Researcher: The target is Immunity protein 51, possibly just one domain of it: MTEAIDHADLAPLSLFDTSPGNYSLILSDNHFAEAADLFEAAGQEVSGYCWDAVAHTAVRVHAPELADRIGGFDPEAGMMCVYGNDEAALRELGLILSGAFHDRAKLAALIEVTDPGDWD

The starting nanobody, numbered sequentially along its chain, is: EVQLVESGGGLVQPGGSLRLSCAASGFTFSNYLMAWFRQAPGKEREFVAESPNPNIVNYGASVVGRFTMSRDDSKNTVYLQMNSLRAEDTAVYYCAAQSIGPERRGYKYWGQGTLVTVSS

Here is the predicted structure of the unmutated complex.
Amino acid sequence: MTEAIDHADLAPLSLFDTSPGNYSLILSDNHFAEAADLFEAAGQEVSGYCWDAVAHTAVRVHAPELADRIGGFDPEAGMMCVYGNDEAALRELGLILSGAFHDRAKLAALIEVTDPGDWD
Amino acid sequence: EVQLVESGGGLVQPGGSLRLSCAASGFTFSNYLMAWFRQAPGKEREFVAESPNPNIVNYGASVVGRFTMSRDDSKNTVYLQMNSLRAEDTAVYYCAAQSIGPERRGYKYWGQGTLVTVSS
């Protein structure tokens, strides 16, 4: 019951345990078209790597204390993935990214300050 | 050996409802993001819904509020409850699976599809 409410705040990102005490925050390629134009304006073909770059930027800009609480980043072209054993940290990152997903000005601002080396 | 088998398609009137099922075998179901897609004649395949685990579902914009996806990992089955059906929902509906793990290379397994026709 509470899981569905918590997910609504994170949508379209999904946060779930992959094994006891191990969590993944994902954004699948089913949601990449929504902001493809913003990434294209920055010279990038939208992908899980693009959203991964935005996730790194979101941590740096909005929540740098999360950096030590995230286990790692494991993107693929078809899916952004951030994992770790600290669900609350991943949830906080997920809320930031969901907010950017739904607010073009927020997403554009993150893209603008993304380190050029993080796109790769 | 891997099989995804959809069922429940048929002819229905506008405003009606149908429930689709997809029975899966041959892989560890809980390691997969399960999804529904649809394809109308002459159109590109469209994302309908996705579920990385039983507690999380994300929907395509054209079906949100009308369709409900669920999954029952104990039965290796996903469902799509389709309500308030419209003529534009006419399509072949496909069940598909994408690994949540390190081999996230898009949807690896696809069903053969089940036809839904919404017509008076």
């Amino acid at each position: 019951m509470t899981e569905a409410i918590d997910h609504a705040d994170l949508a379209p990102l999904s946060l779930f345990d992959t094994s006891p005490g191990n969590y993944s925050l994902i954004l699948s390629d089913n949601h990449f078209a929504e902001a493809a134009d913003l990434f294209e304006a920055a010279g990038q073909e939208v992908s899980g790597y693009c959203w991964d770059a935005v996730a790194h930027t979101a941590v740096r800009v909005h929540a740098p204390e999360l950096a030590d609480r995230i286990g790692g980043f494991d993107p693929e072209a078809g899916m952004m993935c951030v994992y770790g054993n600290d669900e609350a940290a991943l949830r906080e990152l997920g809320l930031i990214l969901s907010g950017a997903f739904h607010d073009r000005a927020k997403l554009a601002a993150l893209i603008e300050v993304t380190d050029p080396g993080d796109w790769d | 050996e891997v099989q995804l088998v959809e069922s429940g398609g048929g002819l229905v009137q506008p405003g009606g409802s149908l429930r689709l099922s997809c029975a899966a075998s041959g892989f560890t179901f809980s390691n997969y993001l399960m999804a529904w897609f649809r394809q109308a004649p002459g159109k590109e395949r469209e994302f309908v819904a996705e579920s990385p685990n039983p507690n999380i579902v994300n929907y395509g914009a054209s079906v949100v509020g009308r369709f409900t996806m669920s999954r029952d990992d104990s039965k290796n089955t996903v469902y799509l409850q389709m309500n308030s059906l419209r003529a534009e929902d006419t399509a072949v509906y496909y069940c598909a699976a994408q690994s949540i793990g390190p081999e996230r290379r898009g949807y690896k397994y696809w069903g053969q599809g089940t036809l839904v026709t919404v017509s008076s």

Where do they meet?

Modeller: The site spans the target's helical H7, D29, N30 and H31, strand residues S14, L15, F16, I26, S28, M79 and C81, and nearby loops carrying P12, D74, E76 and G78. The nanobody approaches with CDR2, CDR3 and framework residue F47. All structures and binding effects here are computed, and none is an experimental finding.

Researcher: The first candidate is P52K. What happens when this CDR2 proline, which rests against target F16, becomes lysine?

Modeller: It comes out far behind the starting sequence in the prediction, with no reliable docking. A long, charged chain may suit the aromatic surface poorly, and the loop loses proline's rigidity.

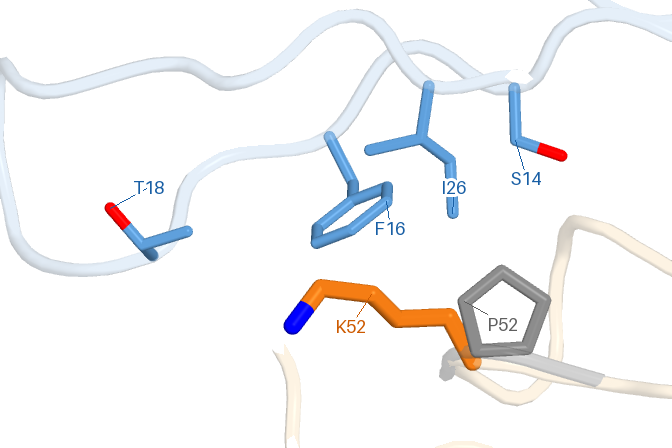
P52K overlaid on the parent's pose near target S14, F16, T18 and I26, with the old side chain gray, the new one orange and target residues blue. Each close-up shows one of several predicted models, with close polar atoms joined by dashes; the description keeps to bonds found in a majority of the models.

Researcher: Next is N55Y+Q98S. N55 in CDR2 has no regular partner, while Q98 in CDR3 grazes target D29, G78 and M79.

Modeller: The predicted loss is large, and the binding position is uncertain. Serine may be too short or tyrosine too bulky, but their effects cannot be separated.

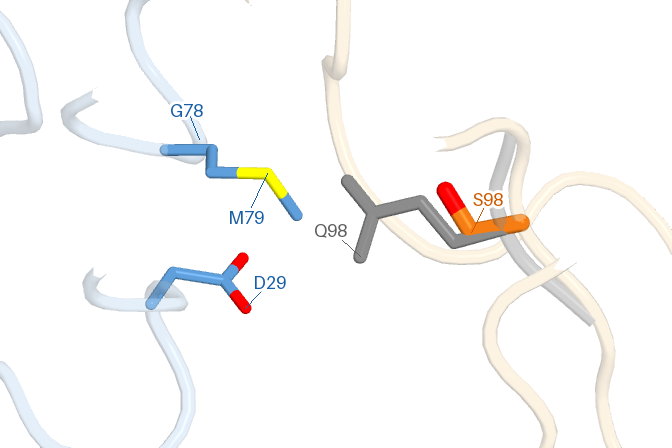
Q98S overlaid on the parent's pose beside target D29, G78 and M79.

Researcher: What about L33I+I56T? L33 in CDR1 brushes target I26, S28 and M79, and I56 in CDR2 lies against H7, S14 and F16.

Modeller: The pair is computed to be strongly unfavorable and finds no convincing placement. Threonine offers less nonpolar surface, which may matter, though isoleucine's different branching could also contribute.

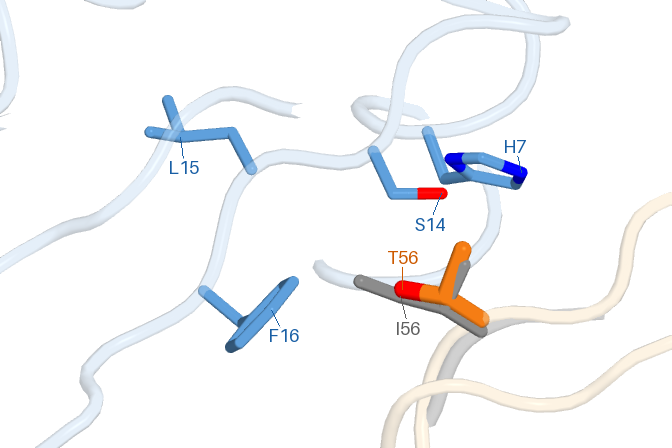
I56T overlaid on the parent's pose among target H7, S14, L15 and F16.

Researcher: L33F+Y107F changes that leucine again and removes the hydroxyl from CDR3's Y107, which hydrogen-bonds to target N30.

Modeller: This comes out behind in the prediction. F33 packs against target I26 and S28, and nanobody K108 gains a salt bridge to D29, but F107 has no lasting contact. The lost hydrogen bond or the extra bulk at 33 may outweigh those additions.

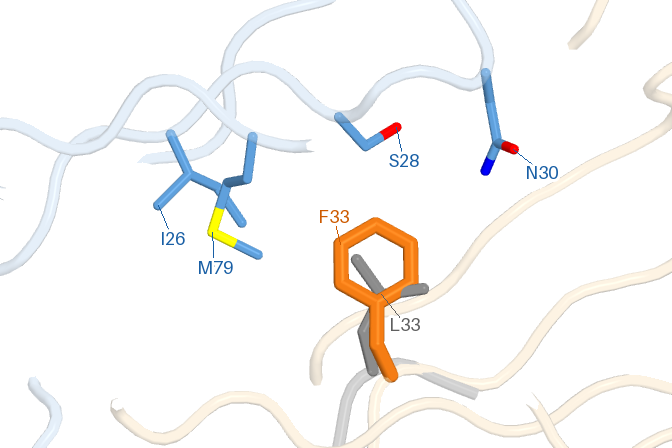
L33F beside target I26, S28, N30 and M79.

Researcher: And E50Y+R104S? E50 in CDR2 hydrogen-bonds to target S28, N30 and H31. R104 in CDR3 forms a salt bridge and backbone hydrogen bond with D74, and leans on E76, M79 and C81.

Modeller: Together they are predicted to destabilize the complex severely, leaving no dependable arrangement. Two polar networks are disturbed at once, so neither replacement can be singled out.

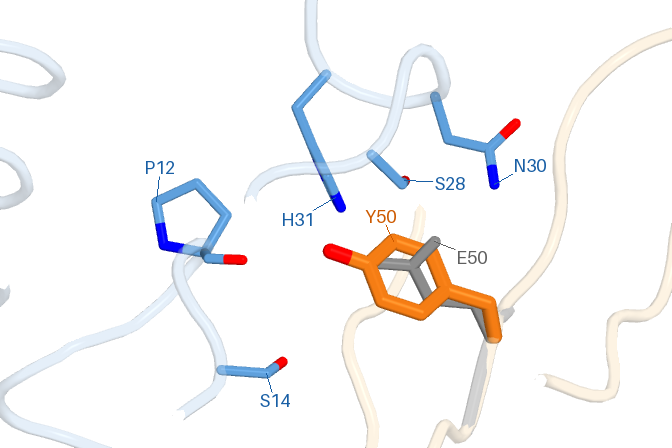
E50Y overlaid on the parent's pose near target P12, S14, S28, N30 and H31.

Researcher: Now N53T+V57A, both in CDR2. N53 only skims target F16, and V57 skims H7.

Modeller: That is a predicted gain, and it becomes the parent sequence. T53 packs against F16, while the backbone of A57 hydrogen-bonds to H7. Threonine's methyl group plausibly suits the ring, and the smaller alanine may let the backbone approach.

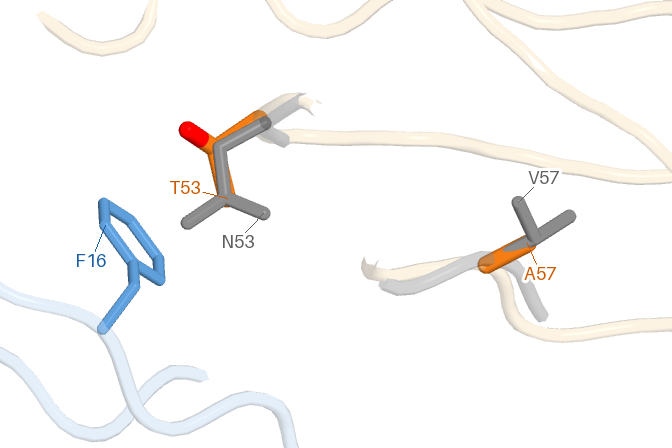
N53T+V57A with target F16.

Researcher: T53L+N58V enlarges that threonine on F16. It also replaces CDR2's N58, which hydrogen-bonds to target H7, S14 and the backbone of P12, and packs against P12.

Modeller: It falls far behind the parent sequence in the prediction, without a trustworthy pose. Valine cannot make the amide's hydrogen bonds, and leucine may crowd F16.

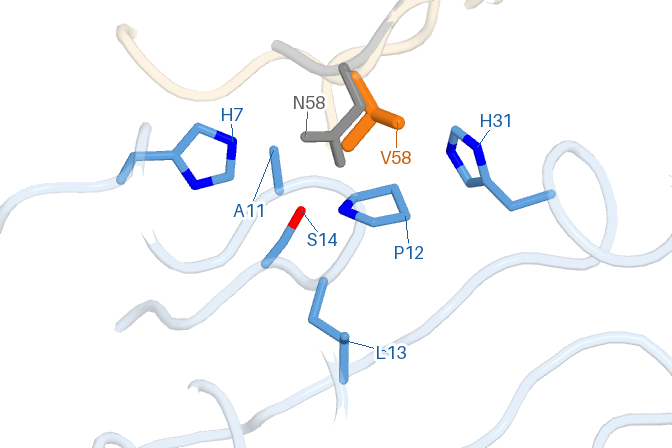
N58V overlaid on the parent's pose near target H7, A11, P12, L13, S14 and H31.

Researcher: How does T53Y+N58M fare, with the same contacts at stake?

Modeller: It too is a large predicted loss with unresolved docking. Both pairs remove the amide at 58 and enlarge 53, so either change could be responsible.

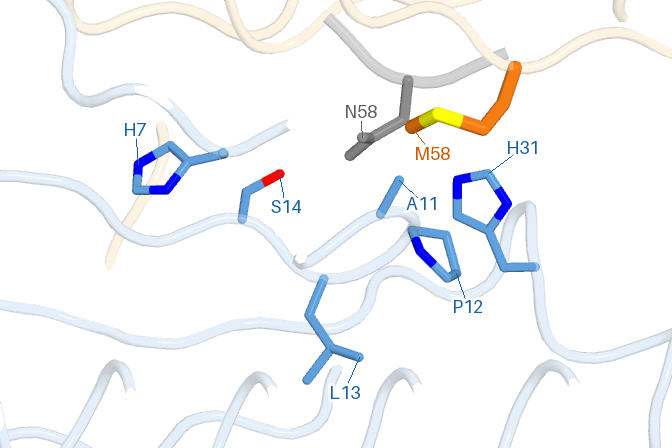
N58M near target H7, A11, P12, L13, S14 and H31.

Researcher: P52S puts a small polar residue in place of the proline on target F16.

Modeller: Serine is computed to be highly unfavorable, and no clear pose emerges. Since both lysine and serine lose, proline's nonpolar ring or its restraint on the backbone probably matters.

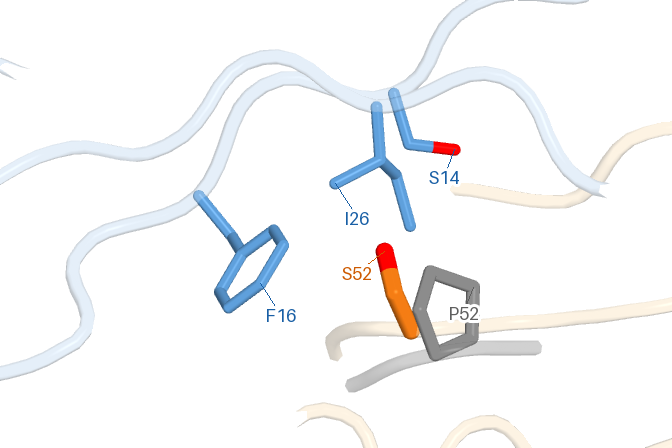
P52S beside target S14, F16 and I26.

Researcher: What of N55E+S99N, in CDR2 and CDR3? Neither old residue touches the target consistently.

Modeller: The pair is predicted to stabilize the complex and becomes the parent sequence. E55 just reaches target H7, N99 has no regular partner, and nanobody K108 gains a salt bridge to D29. However, A57 and N58 lose their hydrogen bonds to H7, and R104 leaves M79. These contacts do not clearly explain the gain.

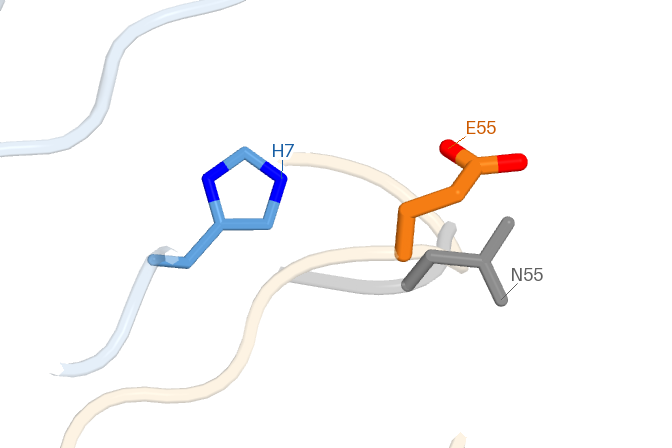
N55E beside target H7.

Researcher: R104I+R105N removes two CDR3 arginines. R104 bonds to target D74 and packs against E76, which R105 only grazes.

Modeller: The prediction is essentially unchanged, so the parent sequence stays. I104 keeps the E76 packing but loses the D74 bonds, and N105 still grazes E76. That salt bridge appears dispensable here, perhaps because water competes for it.

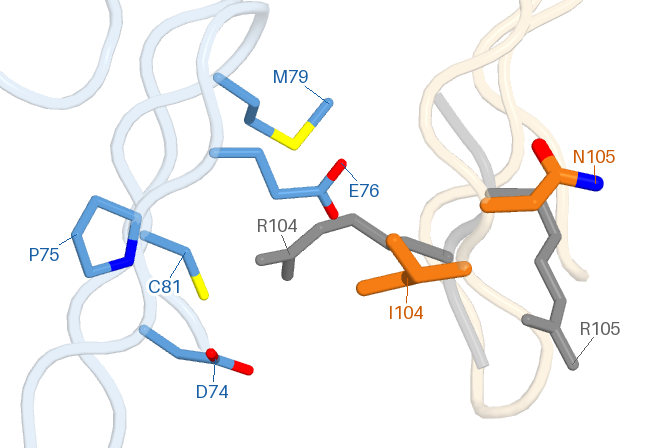
R104I+R105N near target D74, P75, E76, M79 and C81.

Researcher: I56V trims one carbon from the residue lying against target H7, S14 and F16.

Modeller: The predicted loss is large. Valine keeps H7 and S14 but no longer packs against F16, suggesting that isoleucine's reach to the ring is important.

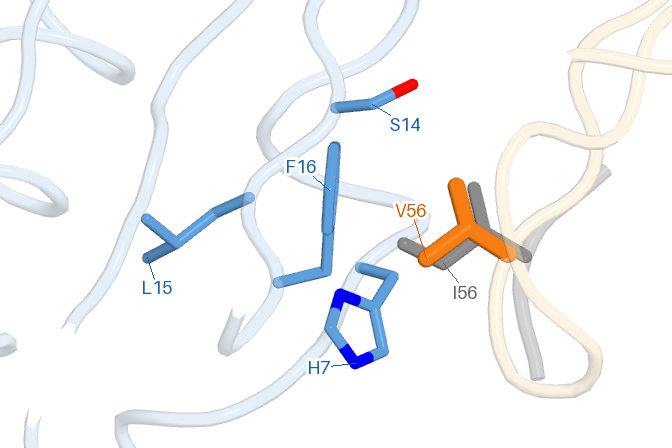
I56V among target H7, S14, L15 and F16.

Researcher: And Y107E? In the current parent sequence, Y107 no longer has a persistent target contact.

Modeller: It comes out far ahead in the prediction and becomes the parent sequence. E107 has no steady partner either, but nanobody Q98 now hydrogen-bonds to target S28 and D29 and packs against M79, while E50 loses its bond to S28. The effect looks indirect, perhaps through a resettling of CDR3.

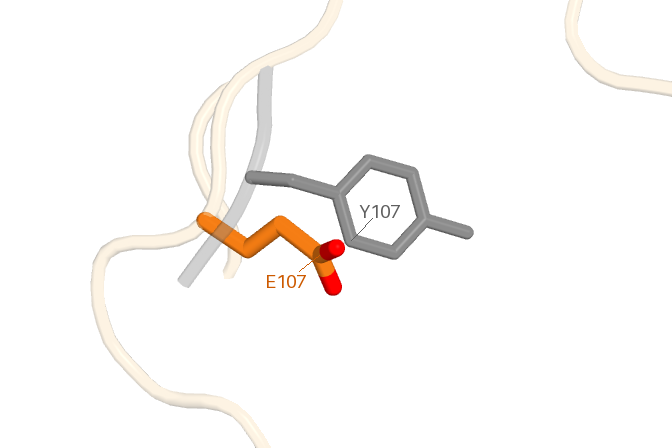
Y107E, with no target residue close enough to be drawn.

Researcher: Consider L33N+I100W. L33 lightly touches target I26, S28, N30 and M79, and I100 in CDR3 rests on F16 and M79.

Modeller: This is computed to be very unfavorable, with no credible docking. Tryptophan may overfill the space, or asparagine may be too polar beside I26 and M79.

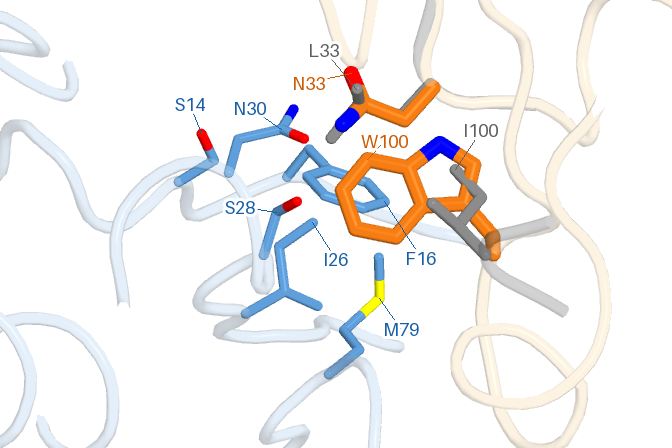
L33N+I100W overlaid on the parent's pose near target S14, F16, I26, S28, N30 and M79.

Researcher: L33Q+G106N changes that leucine along with a CDR3 glycine that brushes target G78 and M79.

Modeller: It comes out behind in the prediction. Q33 hydrogen-bonds to target S28, and N106 packs against A77 and bonds to the G78 backbone. Elsewhere in the nanobody, P52 regains F16 and R104 bonds to D74, but R105 loses its D74 backbone bond, I56 leaves S14, and Q98 loses its bond to S28. The new bonds may simply displace existing ones.

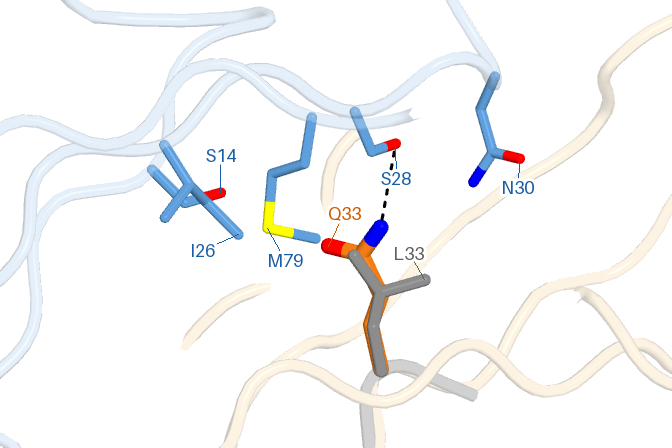
L33Q near target S14, I26, S28, N30 and M79.

Researcher: What about L33V+I56M, replacing the same leucine and the isoleucine on target H7, S14 and F16?

Modeller: The pair is predicted to destabilize the complex. V33 skims target I26 and N30, and M56 packs only against S14. Nanobody P52 gains packing on S14 and F16, but N58 loses its P12 and S14 contacts. Methionine may fit less snugly and shift CDR2, though valine could share the cost.

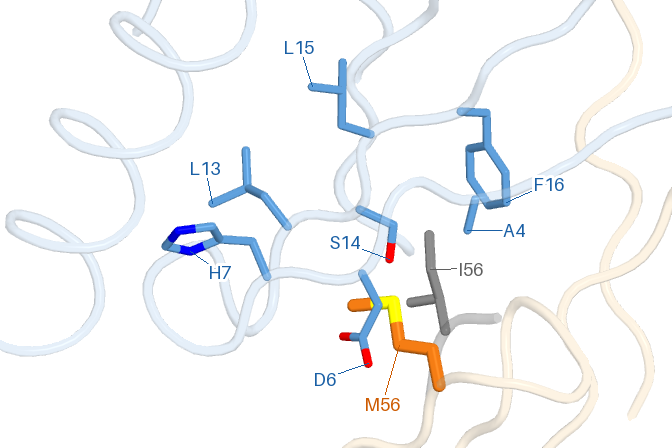
I56M near target A4, D6, H7, L13, S14, L15 and F16.

Researcher: Which design leads overall?

Modeller: The one carrying N53T+N55E+V57A+S99N+Y107E, far ahead of the start in the prediction and with a confidently modelled interface: EVQLVESGGGLVQPGGSLRLSCAASGFTFSNYLMAWFRQAPGKEREFVAESPTPEIANYGASVVGRFTMSRDDSKNTVYLQMNSLRAEDTAVYYCAAQNIGPERRGEKYWGQGTLVTVSS

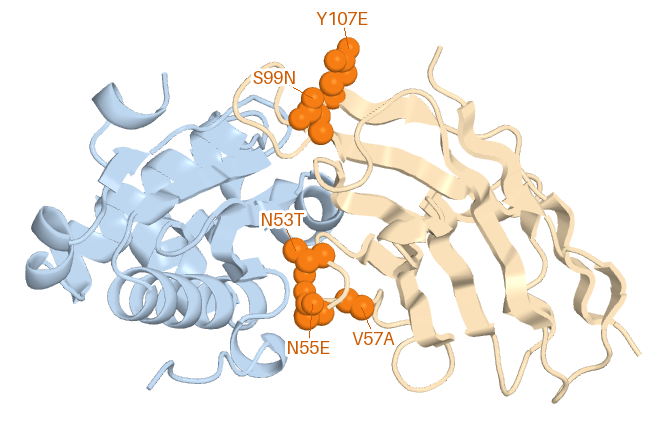
The final complex, with the target pale blue, the nanobody pale orange and side chains that differ from the start as orange spheres.

Researcher: So what does this target want from a binder?

Modeller: The predictions favor closely fitted nonpolar groups around target F16, supplied by nanobody T53, I56 and I100, with proline kept at 52. Single replacements give the clearest support to P52 and I56.

Polar partners surround that patch in the final model. Nanobody N58 bonds to target H7, S14 and the P12 backbone, and the A57 backbone bonds to H7. E50 bonds to N30 and H31, with framework F47 packing against both and F37 against N30. Q98 bonds to S28, D29 and the G78 backbone, while K108 pairs with D29 and bonds to N30. R105 now holds D74 and lies across E76, M79 and C81, although an earlier parent tolerates losing both arginines.

The predictions also favor glutamate over tyrosine at 107, despite its lack of steady target contact. They argue against shortening I56 or replacing P52 and, less firmly because the changes come in pairs, against replacing L33, E50, N58 or Q98, or adding bulk at 53 or 100.